The target was a nuclear transport factor 2 family protein from Alphaproteobacteria.

Target sequence: MTDRNETTQLLEALEYRRVAALVAGDGAALDLLLHDGLVFSHTDGRVDDKPAYLARIRSGAVRYFDAVHVVRQVRVIADAAVVLAHLTMQAELADGLRQLNVVTLTVWAHAEGRWQMMAHQPTVVDVRPDDA

Starting nanobody, numbered sequentially along its chain: QVQLVESGGGLVQAGGSLRLSCTASGRNFEVLRMAWFRQAPGKEREFLATVNFITGTTYYMDSVKGRFTISRDKGKNTVYLQMDSLKPEDTAVYYCTAAVINGRLREYWGQGTQVTVSS

Backbone model:
């Protein structure tokens, strides 16, 4: 029980560190958190591997800011974990600012004494005018 | 709309204690996380502590770890900050913030409550 609670708390913290590193543009911190086999899906359907993903951050091709991030659920099964989170943030690209409003599902793998994110899948949250 | 109201600030002697509270009110919302920040005159706003209302996970900045305790009451949509062993350096306006969902994720801020620690 204590070990499972500690693992879920660790994974929640790691997910927050990932988005904090993203907002800071900290490619070195992201490199440590990302599995070499990373599959990173974007809201527009583009899929990056780890080198492509890090290159975009390191080059400044995209910058993120104003993140609001809350983990909703962590489920650990053997050496894998699934993290469900709510995330909003702004992305600055060459052609302007974009608001991201997503629910993310991330998959984390435990190997060599640490957890690293192996997969990322967002679902876009579409807010109706009468909910605003 | 969701509104946050802080309370519990005031004047206290160094070494003393204060307990801040912050309540979220409104319609058709769920509080996901609440946190405390502070801002001293002439300084940038500083994050202090956060609590996830769903998972119960807490975080503290090193500067307040061991002296400040964050807690929540889910039924009242209320977060608390117990501040012990207060120092003059803790003098600031303390702000409550909440990540809330009511169809979309939004962050709300309170108006702040003054804490003054005299030497």
């Amino acid at each position: 029980m204590t070990d499972r609670n500690e693992t879920t708390q660790l994974l929640e913290a790691l997910e927050y560190r990932r988005v904090a590193a993203l907002v800071a543009g900290d490619g070195a911190a992201l490199d440590l958190l990302l599995h070499d086999g990373l599959v990173f899906s974007h809201t527009d359907g583009r899929v990056d591997d780890k080198p492509a993903y890090l290159a975009r951050i390191r080059s400044g091709a995209v910058r993120y800011f104003d993140a609001v991030h809350v983990v909703r659920q962590v489920r650990v099964i053997a050496d894998a974990a699934v993290v469900l989170a709510h995330l909003t943030m702004q992305a600055e690209l060459a052609d302007g600012l974009r608001q991201l409003n997503v629910v993310t599902l991330t998959v984390w793998a435990h190997a060599e004494g640490r957890w690293q994110m192996m997969a990322h899948q967002p679902t876009v949250v579409d807010v109706r005018p009468d909910d605003a | 709309q969701v509104q946050l109201v802080e309370s519990g600030g005031g004047l206290v002697q160094a070494g003393g204690s204060l307990r801040l509270s912050c309540t979220a009110s409104g319609r058709n919302f769920e509080v996901l996380r609440m946190a405390w920040f502070r801002q001293a005159p002439g300084k940038e706003r500083e994050f202090l502590a956060t609590v996830n209302f769903i998972t119960g996970t807490t975080y503290y900045m090193d500067s307040v770890k061991g002296r400040f305790t964050i807690s929540r009451d889910k039924g009242k949509n209320t977060v608390y900050l117990q501040m012990d062993s207060l120092k003059p350096e803790d003098t600031a306006v303390y702000y409550c913030t909440a990540a809330v969902i009511n169809g979309r994720l939004r962050e709300y801020w309170g108006q702040g409550t003054q804490v003054t620690v005299s030497s």

Nothing was measured experimentally; all structures and binding effects are computational predictions.

## Variant 1: E30D and G103T

Once E30D and G103T were made, the binder was predicted to grip the target far more loosely than the starting design, which remained the current lead. E30 in CDR1 had formed a salt bridge with target R72, while G103 in CDR3 only grazed target V125 and V127. Aspartate keeps the charge but shortens the reach, which may have strained the bridge. However, the variant could not be placed reliably on the target, and neither substitution was isolated.

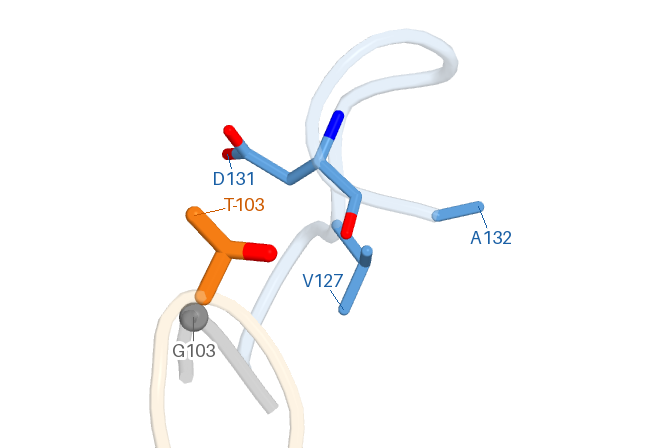
G103T overlaid on the lead's pose near target V127, D131 and A132, with the old side chain gray, the new one orange and target residues blue. Each close-up shows one of several predicted models, with close polar atoms joined by dashes; the description keeps to bonds found in a majority of the models.

## Variant 2: R104L and E107V

With R104L and E107V swapped into CDR3, predicted binding ended up much like that of the current lead, which was kept. L104 gave up arginine's contact with target V127 and merely brushed target R128, while V107 still lay against target V68.

The pose also shifted. Binder L32 met target R72, and binder R33 gained a salt bridge to target E12 and a hydrogen bond to target Y16. Meanwhile, binder E30 and I54 lost target R72, and binder N52 lost its bond to the target's V71 backbone. These changes apparently canceled out.

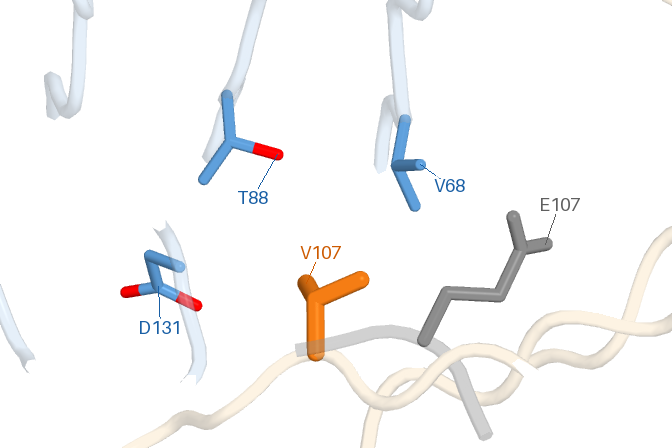
E107V beside target V68, T88 and D131.

## Variant 3: L32F and I101V

The computed outcome for L32F with I101V, compared with the current lead, was a large loss. L32 in CDR1 had rested against V70 and H86 on the target's strands, and I101 in CDR3 had lightly touched the same histidine. No dependable pose emerged. A rigid ring may have crowded this patch, or the shorter valine may have left a gap.

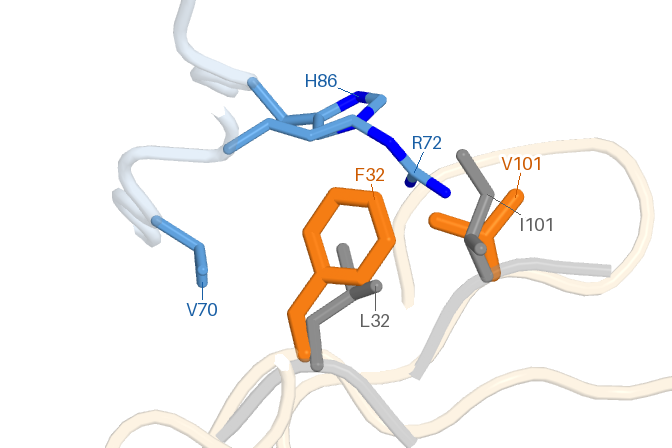
L32F and I101V overlaid on the lead's pose near target V70, R72 and H86.

## Variant 4: N52T and T57V

Once N52T and T57V were introduced into CDR2, the nanobody became a much weaker binder in the prediction, with no settled pose. N52 had hydrogen-bonded to E12 and Y16 on a target helix and to the backbone of strand residue V71. T57 had both touched and hydrogen-bonded to target E12. Threonine probably could not reproduce the amide's network, and valine has no hydroxyl to offer.

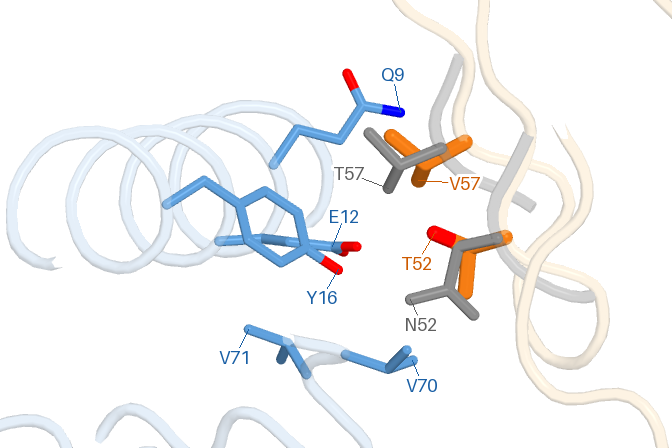
N52T and T57V overlaid on the lead's pose near target Q9, E12, Y16, V70 and V71.

## Variant 5: Y59D and L105R

Relative to the current lead, Y59D with L105R was predicted to bind far worse. Y59 in CDR2 had lain against target A13 and Y16 and hydrogen-bonded to the A13 backbone. L105 in CDR3 had covered target V68, H86 and T88. Both substitutions put charge against largely nonpolar surfaces, a plausible reason why no convincing complex was found.

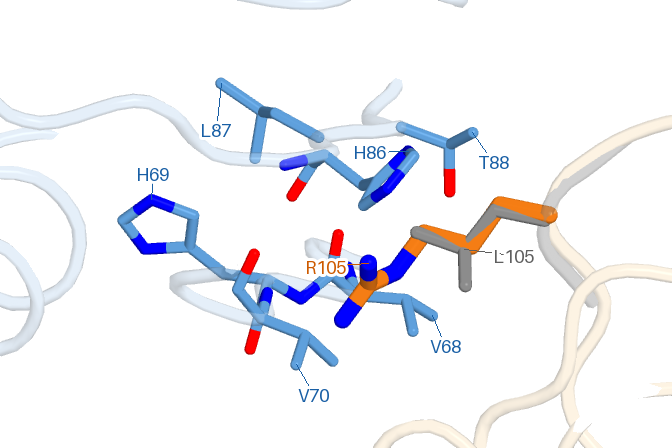
L105R overlaid on the lead's pose near target V68, H69, V70, H86, L87 and T88.

## Variant 6: N102D and L105E

Once N102D and L105E were made in CDR3, the modelled grip was far looser than the current lead's, and the pose was uncertain. N102 had made no lasting contact with the target, so suspicion fell mainly on L105E. Burying a carboxylate against target V68, H86 and T88 would cost it its water, although an effect of D102 on the loop could not be excluded.

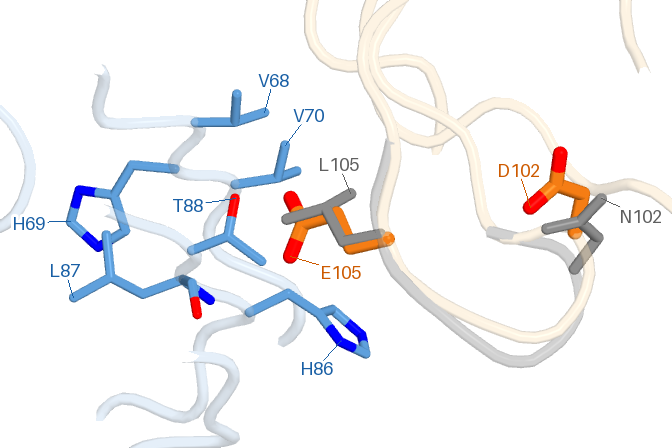
L105E and N102D overlaid on the lead's pose near target V68, H69, V70, H86, L87 and T88.

## Variant 7: N52A and L105W

Swapping in N52A and L105W left a binder expected to be much weaker, with no trustworthy pose. Alanine removed the amide that had linked CDR2 to target E12, Y16 and V71. Tryptophan kept binder position 105 hydrophobic but may have been too large for leucine's place against target V68, H86 and T88. Either could have accounted for the loss.

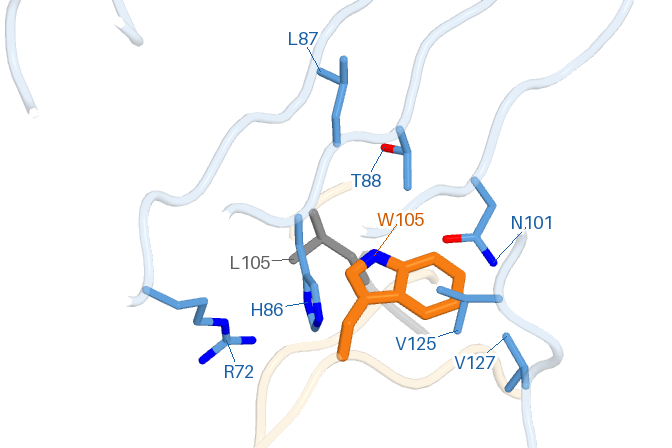
L105W with target R72, H86, L87, T88, N101, V125 and V127.

## Variant 8: L32F and T57I

For L32F with T57I, the predicted outcome against the current lead was a heavy loss. Phenylalanine again replaced the leucine beside target V70 and H86, while isoleucine removed the hydroxyl that had bonded to target E12. The binder's position was unresolved, so the two effects could not be separated.

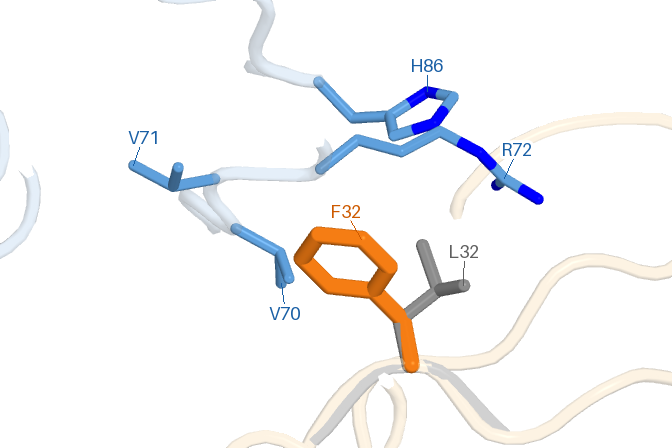
L32F overlaid on the lead's pose near target V70, V71, R72 and H86.

## Variant 9: N52I

Once N52I was introduced, the nanobody became a far weaker binder by computation and lacked a well-defined pose. This single substitution showed that binder position 52 mattered in its own right. Isoleucine is close to asparagine in size, but its side chain cannot hydrogen-bond, so it probably left target E12, Y16 and the V71 backbone without their partner.

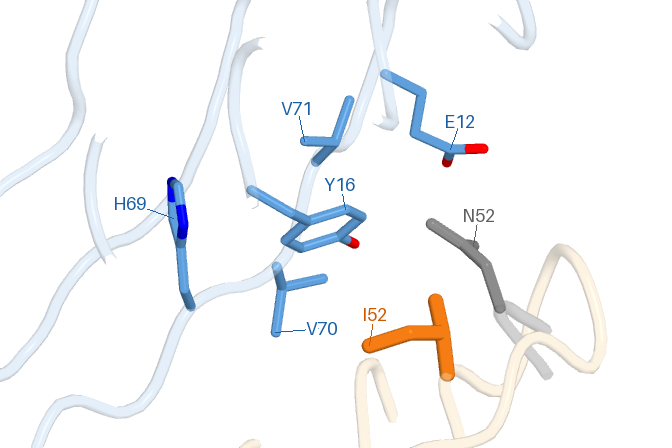
N52I among target E12, Y16, H69, V70 and V71.

## Variant 10: G103A

Relative to the current lead, G103A was predicted to bind about the same, and it was not carried forward. Glycine had only skimmed V125 and V127 in the target's C-terminal loop, whereas the new methyl group sat against V127. CDR3 evidently tolerated a side chain here, but this small contact brought no clear benefit.

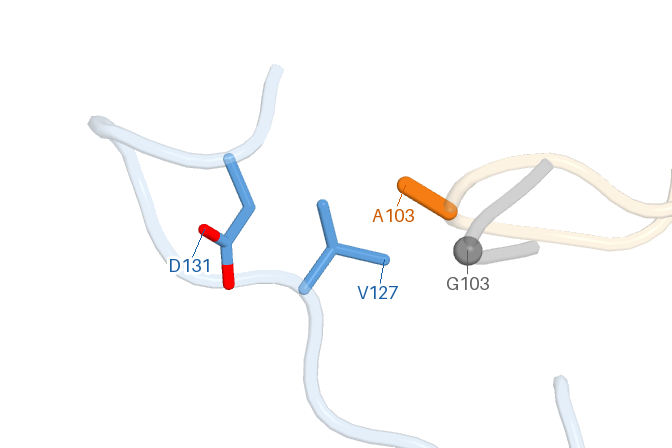
G103A beside target V127 and D131.

## Variant 11: N52L and G103I

Once N52L and G103I were made, the binder was expected to hold the target more loosely than the current lead did, and no reliable pose was obtained. Leucine resembles asparagine in shape but cannot make its hydrogen bonds to target E12, Y16 and V71. That alone could explain the loss, leaving the effect of isoleucine near target V125 and V127 unknown.

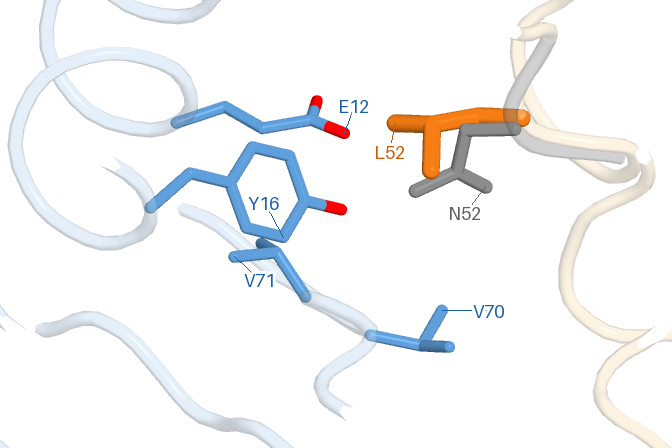
N52L overlaid on the lead's pose near target E12, Y16, V70 and V71.

## Variant 12: N52R

With N52R swapped in, the binder ended up much weaker in the prediction and could not be positioned with confidence. Arginine might in principle have paired with target E12, but it is much longer than asparagine. The site between target E12, Y16 and V71 seemed to require a compact amide's geometry as well as polarity.

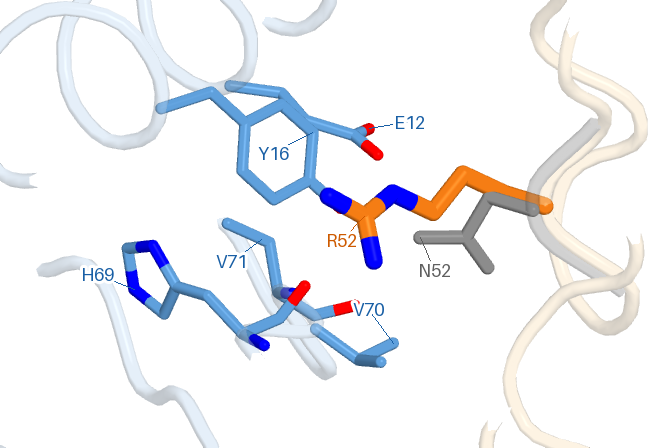
N52R among target E12, Y16, H69, V70 and V71.

## Variant 13: L32F and G103D

The modelled outcome for L32F with G103D, measured against the current lead, was a large loss, with no credible pose. Aspartate brought a charge to where glycine had skirted target V125 and V127. Every variant carrying L32F had fared badly, which suggested a poor fit against target V70 and H86, although that substitution was never tested alone.

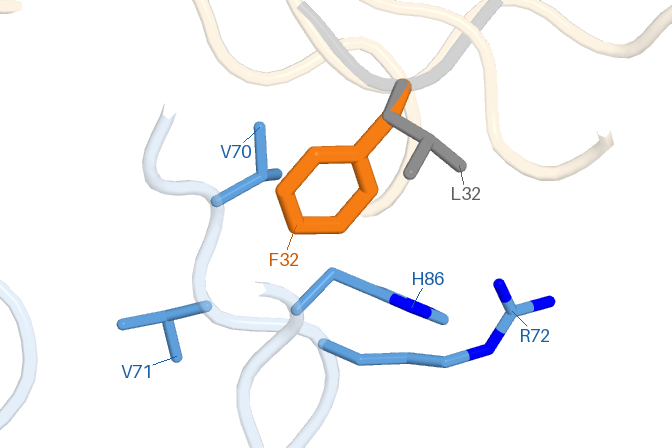
L32F overlaid on the lead's pose near target V70, V71, R72 and H86.

## Variant 14: G103R

Once G103R was introduced, the nanobody became a tighter binder in the prediction, and this variant became the current lead. In place of glycine's faint contacts with target V125 and V127, the long arginine lay against target R128. This brought two positive charges close together, so the contacts did not fully explain the gain. The added contact surface may have outweighed the repulsion, which acidic residues in that target loop could have softened.

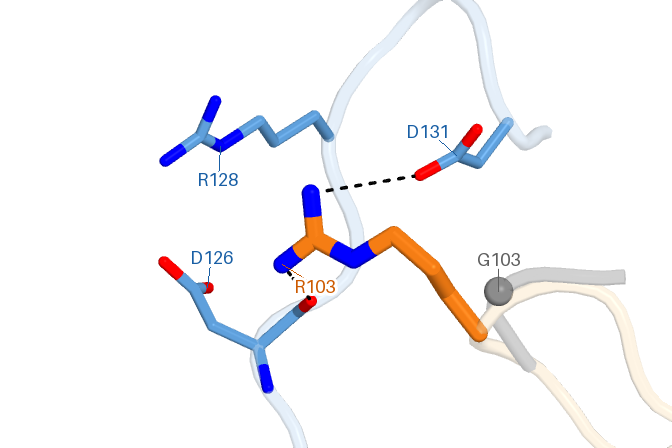
G103R near target D126, R128 and D131.

## Variant 15: T57Y and T58L

Relative to the current lead, T57Y with T58L was predicted to bind far better, and both were carried forward alongside G103R. Y57 gave up threonine's hydrogen bond to target E12 but spread across E12, A13 and Y16 on the target helix. Binder T55 also gained contact with target V71. Binder position 58 made no persistent target contact before or after.

Broad aromatic coverage of the helix, which valine and isoleucine could not have offered, was a plausible explanation. An indirect contribution from L58 remained possible.

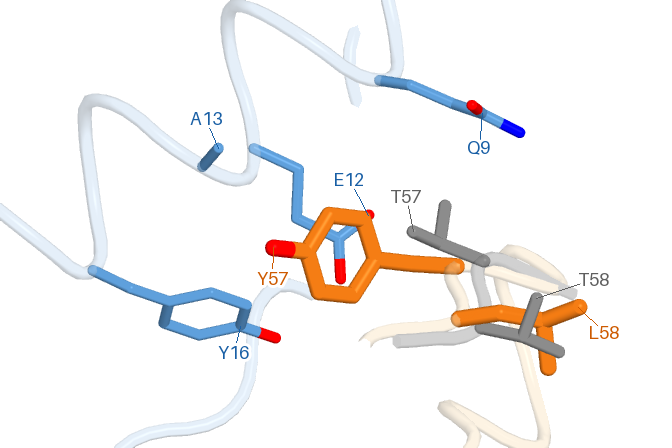
T57Y and T58L near target Q9, E12, A13 and Y16.

## Variant 16: A99H and R103I

Once A99H and R103I were made in CDR3, the computed grip was far looser than that of the current lead, which was retained. A99 had only brushed target V68 and V70, whereas H99 pressed against V68. I103 removed the like-charge pairing with target R128 but made only glancing contacts with target V125, D126 and R128. Binder R33 regained a hydrogen bond to the target's H69 backbone.

These contacts did not readily explain so large a loss. Removing the beneficial arginine may have contributed, as may crowding by histidine.

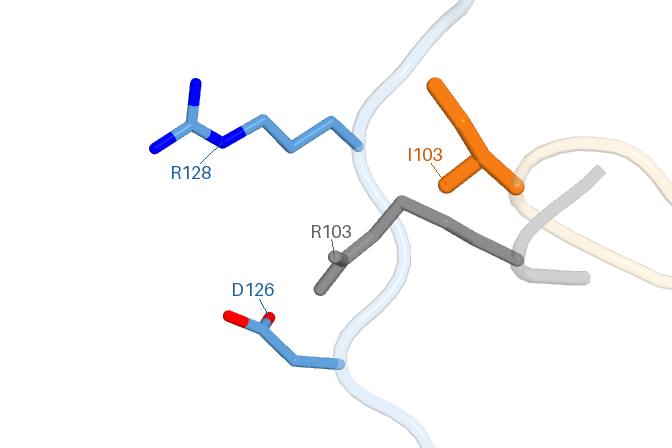
R103I near target D126 and R128.

## What the target favored

The best design was variant 15, carrying T57Y, T58L and G103R. It had a confidently modelled interface and was predicted to bind far better than the starting nanobody.

Final sequence: QVQLVESGGGLVQAGGSLRLSCTASGRNFEVLRMAWFRQAPGKEREFLATVNFITGYLYYMDSVKGRFTISRDKGKNTVYLQMDSLKPEDTAVYYCTAAVINRRLREYWGQGTQVTVSS

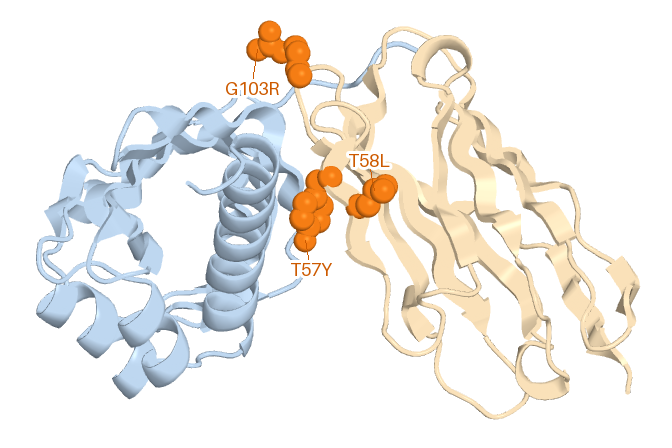
The final complex, with the target pale blue, the binder pale orange and the side chains that differ from the start as orange spheres.

At the target helix, the predictions favored asparagine at binder position 52, bonding to target E12, Y16 and the V71 backbone. Every replacement tried there fared worse. They also favored tyrosine at binder position 57, tested only with L58, while binder T55 kept a hydrogen bond to target E12.

On the target's strands, the preferred design kept medium-sized aliphatic side chains: binder L32 against V70 and H86, L105 against V68 and H86, and I101 against H86. Aromatic rings at 32 or 105, and charges at 105, appeared best avoided, although that evidence came from paired substitutions.

Toward the edges, the favored design had long charged side chains. Binder E30 formed a salt bridge with target R72, and binder R106 formed another with target D130. At binder position 103, the predictions preferred arginine to glycine or alanine, despite the like charge of target R128.